Student: What surface of the target does this nanobody cover?

Tutor: A helical face of the ParE toxin from the parDE toxin-antitoxin system of Flavobacterium nitrogenifigens, where hydrophobic side chains lie among charged ones. The structures are computed, so every binding effect here is a prediction rather than a measurement.

Student: The target sequence is: MNYKIIVSPIALTNIEEALEYYILKVSKKVALDFLNDYKKVYKALQINPFYQFHDTNYRYLPFKKFPYVAFFIVDELSKTVFLNAIFHTSQNPEKYPVR

The starting nanobody, numbered sequentially rather than by an antibody scheme, is: QVQLQESGGGLVQAGGSLTLSCAVSGLTSKLGAVGWFRQAPGKEREFVAAITWSDDSTYYTDSVKGRFTISRDNAKNTVFLQMNSLKPEDTAVYYCAASRVFIEDFEFDPIFFAYWGQGTQVTVSS

Predicted starting complex, target first:
């Protein structure tokens, strides 16, 4: 059975800001490529979310083509992944959500 | 930042019609598209129809073309789904959804829609 993905308000904002950046600064085609990279991360989390821990509570999964990292928590009891944030790799790790 | 509220669901006989409404509120100036998805029991959420916010272009999944019409009331920020010639296989929870980015070259995957309503049940009896 696949895991259910719940995307936080913070993560939704992160995605939207990345899309706006690529649309405005690069092209709609590159923004679409970012969405495809996100879709691959999303699908990977649904199938097997047990990726490496960043700290005690949060796991992480880097995007393949774009310089972004997904941070999430896995609840095995409910078969749910809580996708908490998607940050650019140059961002200060201390600004990552802690919950 | 964007809230969506569906209405208009209910029980209808096969061959009948229903109109679903989606009230769109909040920060609507940056929307790319608003659309409808549906989820039947035991199935994944699937795309039904969408309307673009910039020019009101409309898009439909093949199984509803010619039967369903998506439209929009510019004055009330309301999106409508007129469903005609309903079939039992149209039975599902219907969700209004919105995205800030709309790219027509892709299948309308629900993961690209950031904002969702709570859903409204449509039941088509045979």
């Amino acid at each position: 059975m696949n895991y259910k993905i719940i995307v936080s308000p913070i993560a939704l904002t992160n995605i939207e800001e990345a899309l706006e950046y690529y649309i405005l600064k690069v092209s709609k085609k590159v923004a679409l490529d970012f969405l495809n990279d996100y879709k691959k991360v999303y699908k990977a989390l649904q199938i097997n979310p047990f990726y490496q821990f960043h700290d005690t509570n949060y796991r992480y999964l880097p995007f393949k083509k774009f310089p972004y990292v997904a941070f999430f928590i896995v609840d095995e009891l409910s078969k749910t992944v809580f996708l908490n944030a998607i940050f650019h790799t140059s961002q200060n790790p201390e600004k990552y959500p802690v919950r | 930042q964007v809230q969506l509220q569906e209405s208009g669901g209910g029980l209808v006989q096969a061959g009948g019609s229903l109109t679903l409404s989606c009230a769109v509120s909040g920060l609507t100036s940056k929307l790319g598209a608003v659309g409808w998805f549906r989820q039947a029991p035991g199935k994944e959420r699937e795309f039904v129809a969408a309307i673009t916010w910039s020019d009101d272009s409309t898009y439909y999944t093949d199984s509803v073309k010619g039967r369903f019409t998506i439209s929009r009331d510019n004055a009330k920020n309301t999106v409508f789904l007129q469903m005609n010639s309903l079939k039992p296989e149209d039975t599902a929870v219907y969700y209004c959804a919105a995205s800030r980015v709309f790219i027509e070259d892709f299948e309308f995957d629900p993961i690209f829609f950031a904002y969702w309503g709570q859903g409204t049940q449509v039941t088509v009896s045979s």

The first design is D109P+Y115F, in the binder's CDR3 loop. D109 forms a salt bridge with target K39, and Y115 grazes target E16. Does predicted binding drop?

Tutor: Yes, sharply, and no reliable pose emerges. Proline removes the charge and constrains the backbone, which may explain it, though Y115F could contribute.

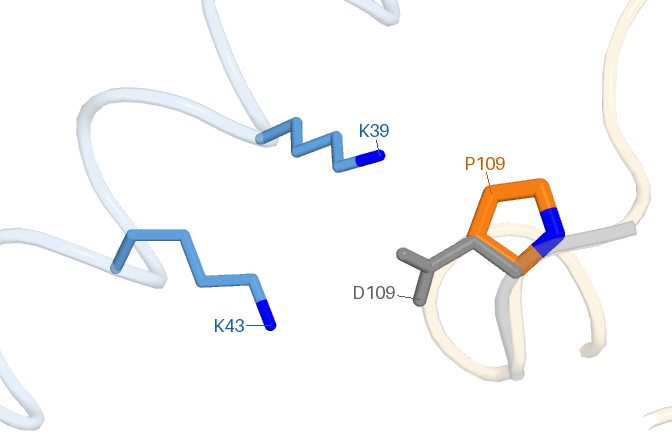
D109P laid onto the earlier pose near target K39 and K43, with the old side chain gray, the new one orange and target residues blue. Dashes in these pictures mark polar contacts in a single prediction; the description keeps to bonds found in a majority of the models.

Student: In I103R+Y115K, binder I103 starts against target K28 and L32, and Y115 beside E16. Is it expected to bind less well than the start?

Tutor: Yes, it is predicted to bind far less well, with no dependable placement. Arginine near the target's K28 may bring charge repulsion to a hydrophobic contact.

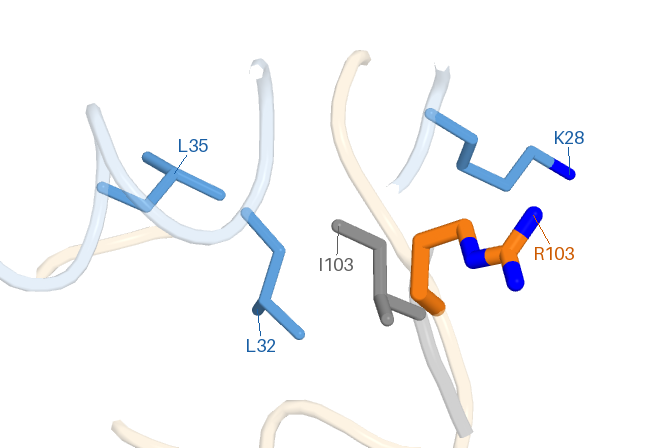
I103R laid onto the earlier pose, with target K28, L32 and L35.

Student: Binder R100 pairs with target E16 and E20, I103 meets K28 and L32, and F106 rests on L32. Is predicted binding tighter or looser after R100Y+I103S+F106Q?

Tutor: Much looser, by prediction, and the pose is uncertain. Giving up charge pairing and hydrophobic surface together is a plausible cause.

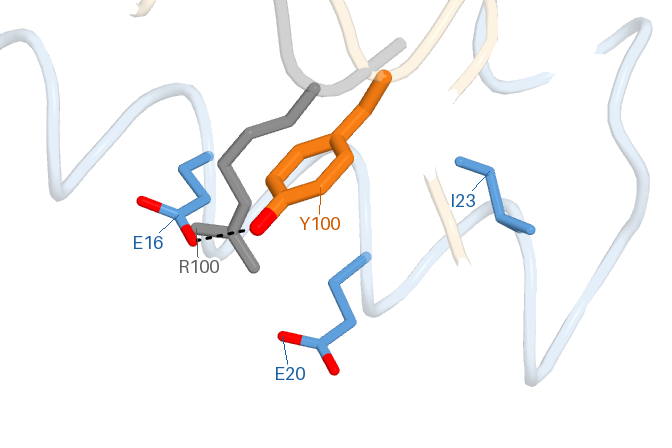
R100Y with target E16, E20 and I23.

Student: What about S57T+V101I+A114G? Binder S57, in CDR2, has no lasting contact, V101 touches target L19, and A114 touches L12. Help, hindrance or neither?

Tutor: A large predicted help, making this the best design so far. I101 spans target E16, L19 and E20, while G114 only brushes L12 and binder Y115 settles against it. Isoleucine's extra carbon may fill space and glycine may make room for Y115, but neither effect is isolated.

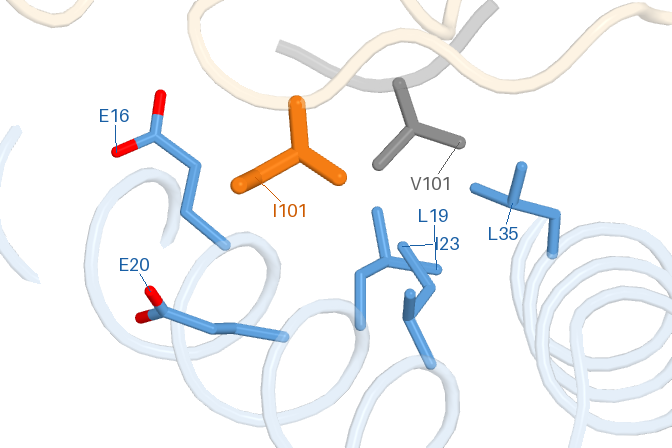
V101I with target E16, L19, E20, I23 and L35.

Student: Binder I103 now lies against target I23, A31 and L32, E104 pairs with K28, D109 with K39, and F112 covers L35, Y38 and K39. Is I103V+E104G+D109S+F112Y expected to bind worse?

Tutor: Yes, it is predicted to be far worse. V103 meets target L19 and L32, with a backbone hydrogen bond to K28. Y112 keeps L35 and Y38 and hydrogen-bonds to the L35 backbone. The salt bridges from 104 and 109 vanish, which may outweigh the new bonds.

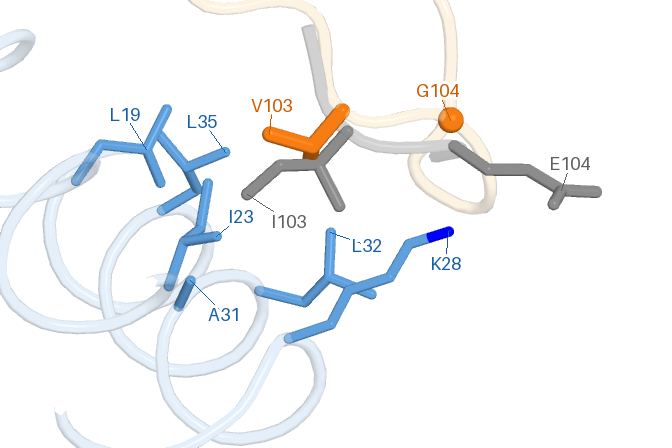
I103V+E104G with target L19, I23, K28, A31, L32 and L35.

Student: In S99V+I103L+D105E+F113Y, binder I103 has those same neighbors, D105 skims target L32, and S99 and F113 make no stable contact. Does this leave modeled binding intact?

Tutor: Yes, and predicted binding improves, so all four carry forward. L103 sits against target K28 and L32, E105 bridges to K28 while leaning on L32, and binder F106 gains L32 and N36. Glutamate's longer reach plausibly helps, though the credit cannot be divided.

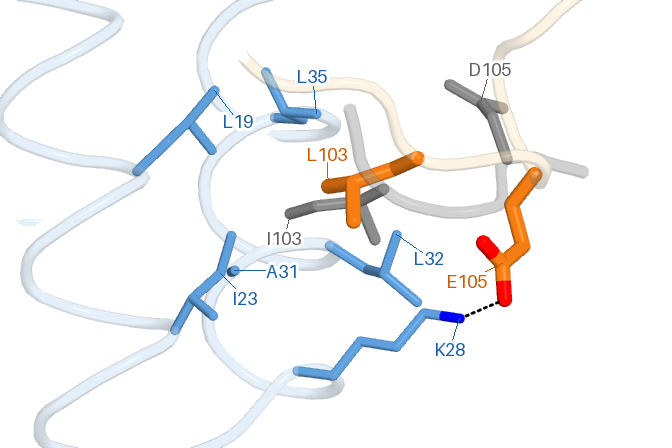
I103L+D105E with target L19, I23, K28, A31, L32 and L35.

Student: Judge D56G+I101V+F106R. Binder D56 has no regular partner, I101 spans target E16, L19 and E20, and F106 covers L32, L35 and N36. Does modeled binding drop?

Tutor: Yes, steeply. V101 keeps the same neighbors, and R106 touches L32 and hydrogen-bonds to N36 but leaves L35. Binder I111 also loses target Y38. Thinner hydrophobic packing may be responsible.

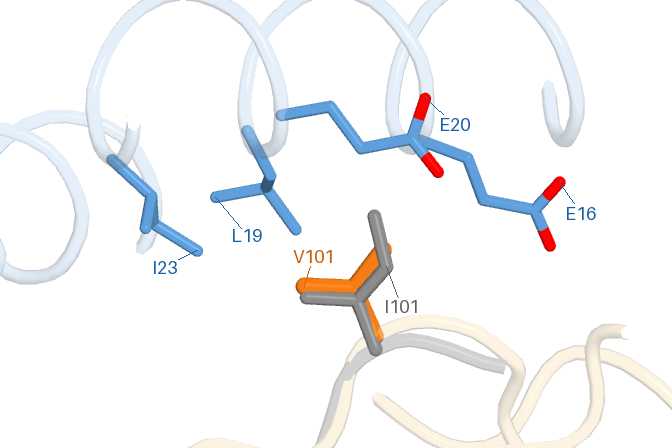
I101V with target E16, L19, E20 and I23.

Student: Binder E105 engages target K28 and L32, and F112 covers L35, Y38 and K39. Is E105Y+F112I predicted to bind less well than the best design so far?

Tutor: Yes, a plain loss is expected. Y105 retains only L32, and I112 only L35. Added packing by binder L103 and D109 apparently cannot repay the lost salt bridge and the missing ring at 112.

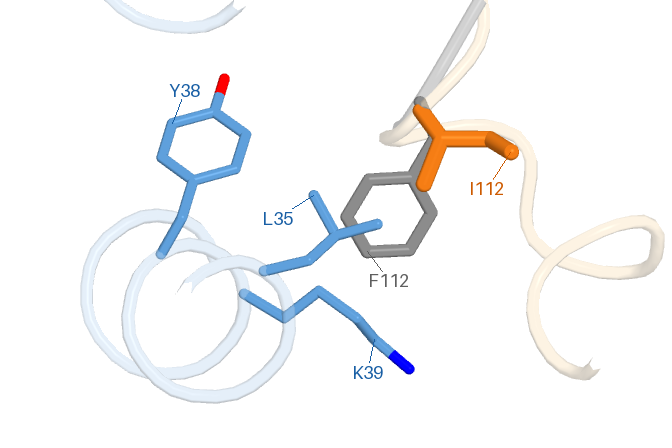
F112I with target L35, Y38 and K39.

Student: L103P+F106L+D109G+F112Q changes binder L103 on target K28 and L32, F106 around N36, D109 on K39, and F112 around Y38. Is computed binding tighter or looser?

Tutor: Far looser in the prediction. P103 meets L32 and L35, Q112 keeps only L35, and L106 and G109 disengage. Binder E105 loses its bridge to K28, while E107 picks up K39. The loop seems to rearrange without recovering its fit.

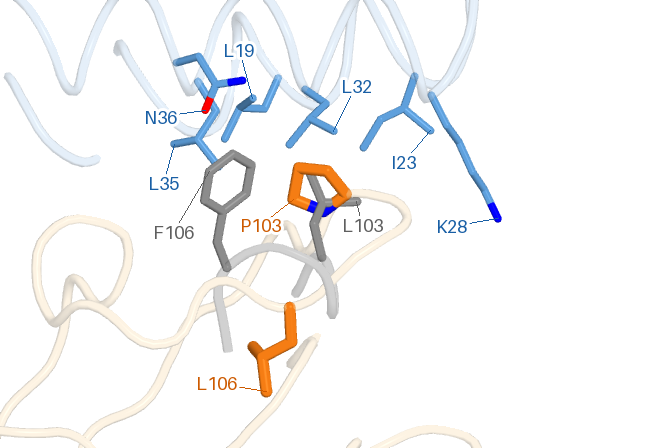
L103P+F106L with target L19, I23, K28, L32, L35 and N36.

Student: Binder R100 pairs with target E16 and D109 with K39, I111 nestles among Y38, K39 and Y42, and G114 grazes L12. Your verdict on R100S+D109E+I111V+G114Y?

Tutor: A major predicted hindrance. There is no trustworthy pose to explain it, so lost charge at 100 and crowding at 114 are only guesses.

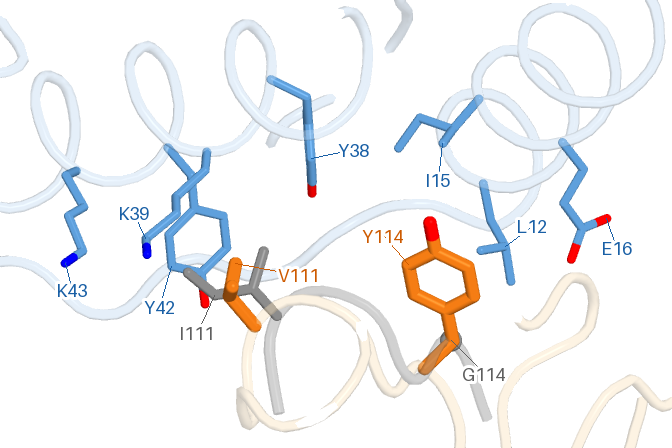
I111V+G114Y with target residues including L12, Y38, K39 and Y42.

Student: Binder E105 holds target K28 and L32, and F106 covers L32, L35 and N36. Is E105N+F106G expected to bind worse than the best design so far?

Tutor: Yes, much worse, as computed. Both new residues merely skim L32, and binder L103 trades K28 for A31. R100 regains target E20, but removing a charge and a large side chain probably costs more.

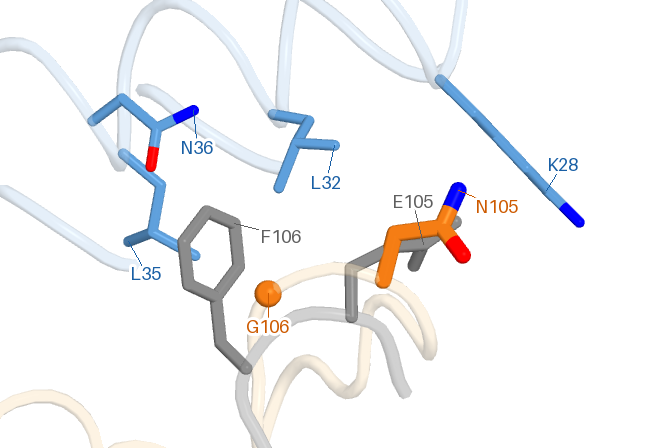
E105N+F106G with target K28, L32, L35 and N36.

Student: D109Y+I111S+G114M alters the binder's bridge to target K39, its packing among Y38, K39 and Y42, and its light touch on L12. Does modeled binding stay intact?

Tutor: No, predicted binding is badly impaired, and the binder finds no clear position. Tyrosine lacks aspartate's charge and serine lacks isoleucine's nonpolar bulk, so either could matter, as could the larger residue at 114.

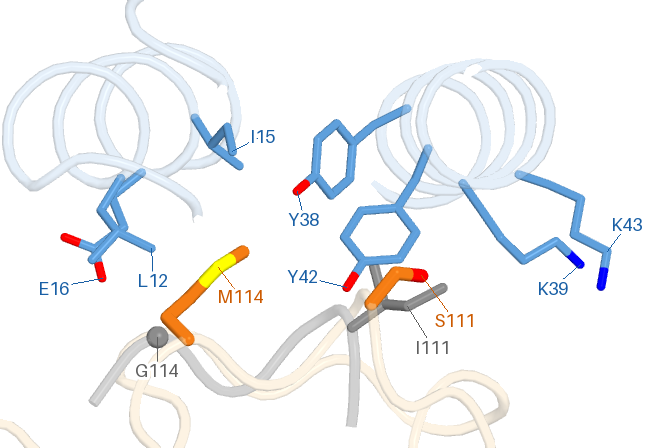
I111S+G114M with target residues including L12, Y38, K39 and Y42.

Student: Judge F112V+G114A, where binder F112 covers target L35, Y38 and K39 and G114 brushes L12. Does predicted binding drop?

Tutor: Yes, greatly. V112 reaches only L35, and A114 takes up L12 while binder Y115 loses it. Valine is probably too small to replace the ring, and alanine may displace a more useful contact.

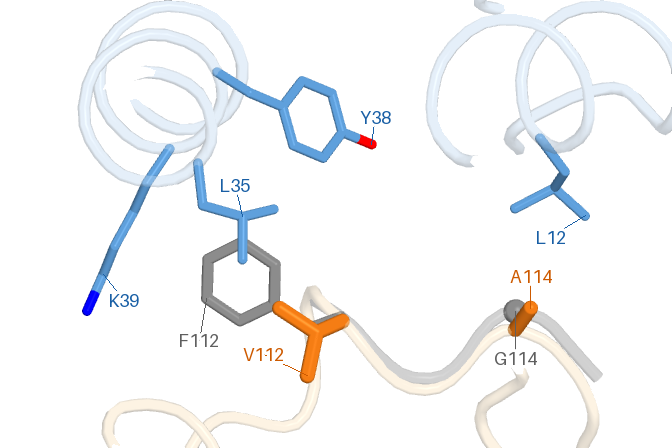
F112V+G114A with target L12, L35, Y38 and K39.

Student: Binder E105 and D109 pair with target K28 and K39, while F106 and F112 cover the helix from L32 to K39. Is E105S+F106I+D109F+F112V predicted to bind less well?

Tutor: Yes, a large loss is expected. S105 keeps L32, I106 disengages, F109 grazes L32 and N36, and V112 holds only Y38. Binder Y115 also leaves L12. Hydrophobic character alone seems a poor replacement for matching shape and charge.

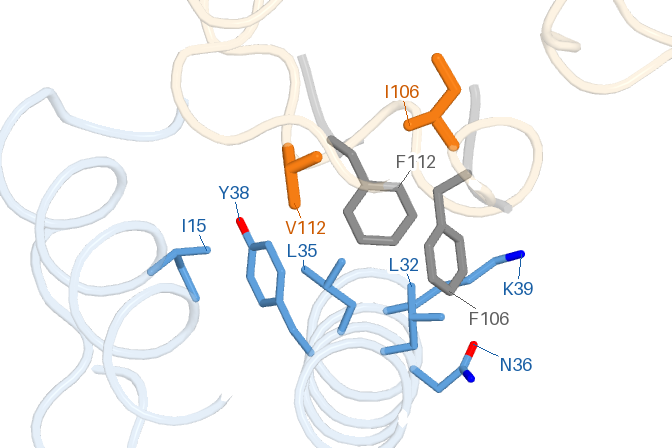
F106I+F112V with target I15, L32, L35, N36, Y38 and K39.

Student: Binder I101 lies across target E16, L19 and E20, and D109 pairs with K39. Is predicted binding tighter or looser after I101H+D109E?

Tutor: Much looser, as modeled. H101 shifts to L19, E20 and I23, E109 keeps the salt bridge, and binder I111 loses Y38. Histidine may fit less snugly, or the longer acid may nudge the loop, but the contacts do not clearly explain so large a loss.

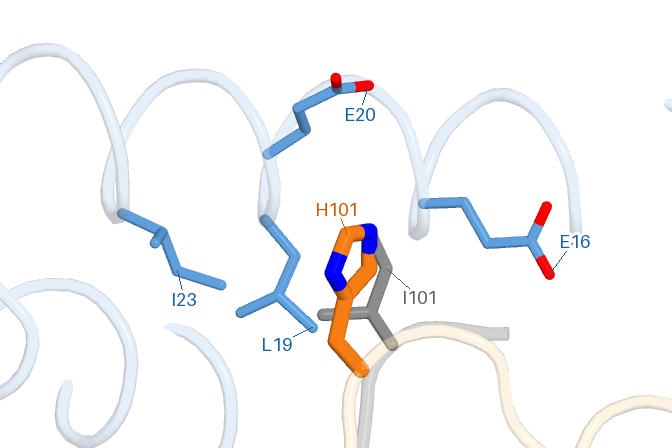
I101H with target E16, L19, E20 and I23.

Student: Binder F106 rests on target L32, L35 and N36, and E107 has no consistent partner. Is F106K+E107L a help, a hindrance or neither?

Tutor: A predicted help, and it becomes the best design so far. K106 keeps L32 and L35 and hydrogen-bonds to N36, while binder R100 regains E20. Lysine's carbon chain may suit the leucines as its amine meets the asparagine. L107 makes no lasting contact but could contribute indirectly.

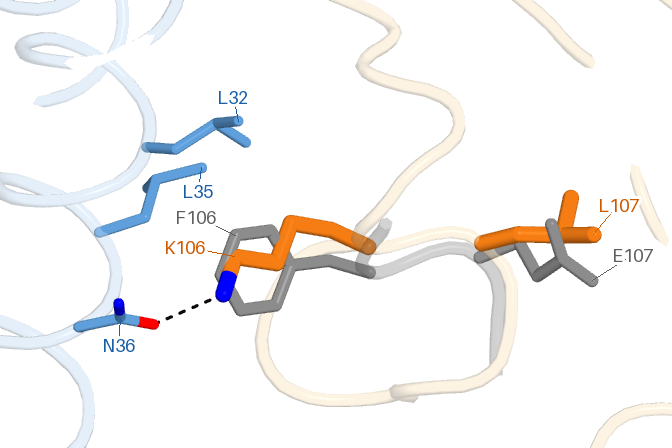
F106K+E107L with target L32, L35 and N36.

Student: G32A+D56G+T57S+F102L spans all three binder CDRs, at positions with no steady hold on the target. Is it expected to bind worse?

Tutor: No, it is predicted to bind about the same, and is not kept. L102 reaches target L35 and binder L103 adds I23 and A31, but R100 loses E20 and I111 loses Y38. Gains and losses may cancel.

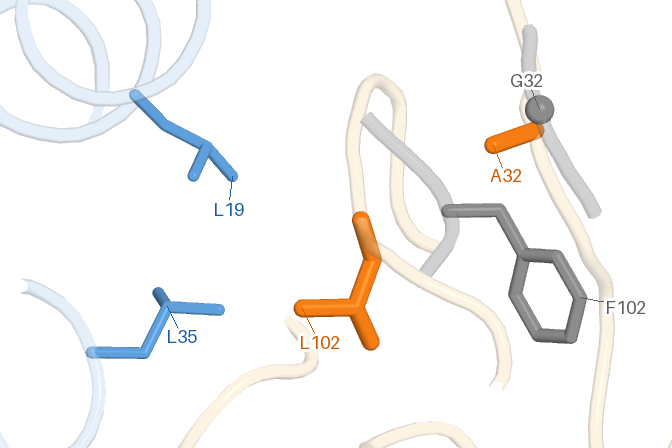
G32A+F102L with target L19 and L35.

Student: Binder R100 pairs with target E16 and E20 and D109 with K39, F112 covers L35, Y38 and K39, and G114 skims L12. Does R100V+D109S+F112Y+G114A leave predicted binding intact?

Tutor: No, computed binding suffers severely, with no convincing pose. Removing charged partners for both the acidic patch and K39 is a likely contributor.

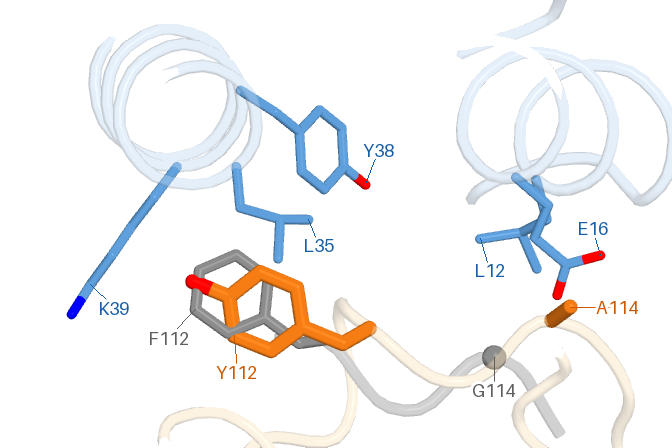
F112Y+G114A with target L12, E16, L35, Y38 and K39.

Student: Which design is best overall?

Tutor: The one carrying S57T+S99V+V101I+I103L+D105E+F106K+E107L+F113Y+A114G, predicted to bind far better than the start, with a confidently modeled interface. Its sequence is: QVQLQESGGGLVQAGGSLTLSCAVSGLTSKLGAVGWFRQAPGKEREFVAAITWSDDTTYYTDSVKGRFTISRDNAKNTVFLQMNSLKPEDTAVYYCAAVRIFLEEKLFDPIFYGYWGQGTQVTVSS

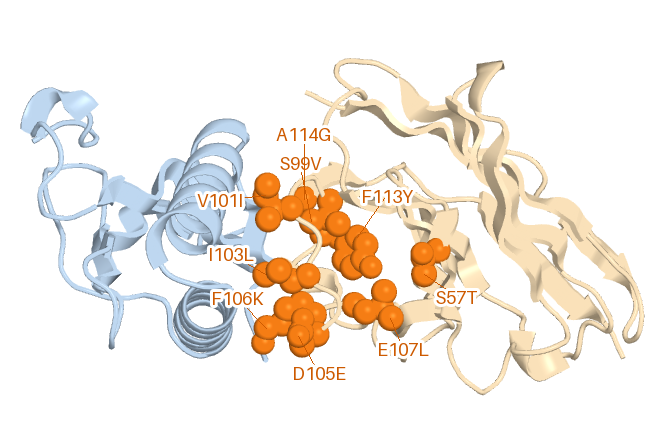
The final complex, with the target pale blue, the binder pale orange and side chains that differ from the start as orange spheres.

Student: So what does this target want from a binder?

Tutor: The predictions favor a CDR3 that surrounds hydrophobic packing with complementary charges: binder R100 for target E16 and E20, E105 for K28, and D109 for K39. For packing, they favor binder I101 on target L19, L103 on L32, I111 by Y38 and Y42, and the F112 ring across L35, Y38 and K39. Glycine at 114 appears to let Y115 reach target L12. Position 106 does best with a side chain reaching target L32, L35 and N36, as phenylalanine and lysine do.

They disfavor designs that replace R100, D109, I111 or F112, even conservatively where that is tried, that put polar residues or proline at 103, or that enlarge 114. These substitutions all come in groups, so each single-position preference remains an inference.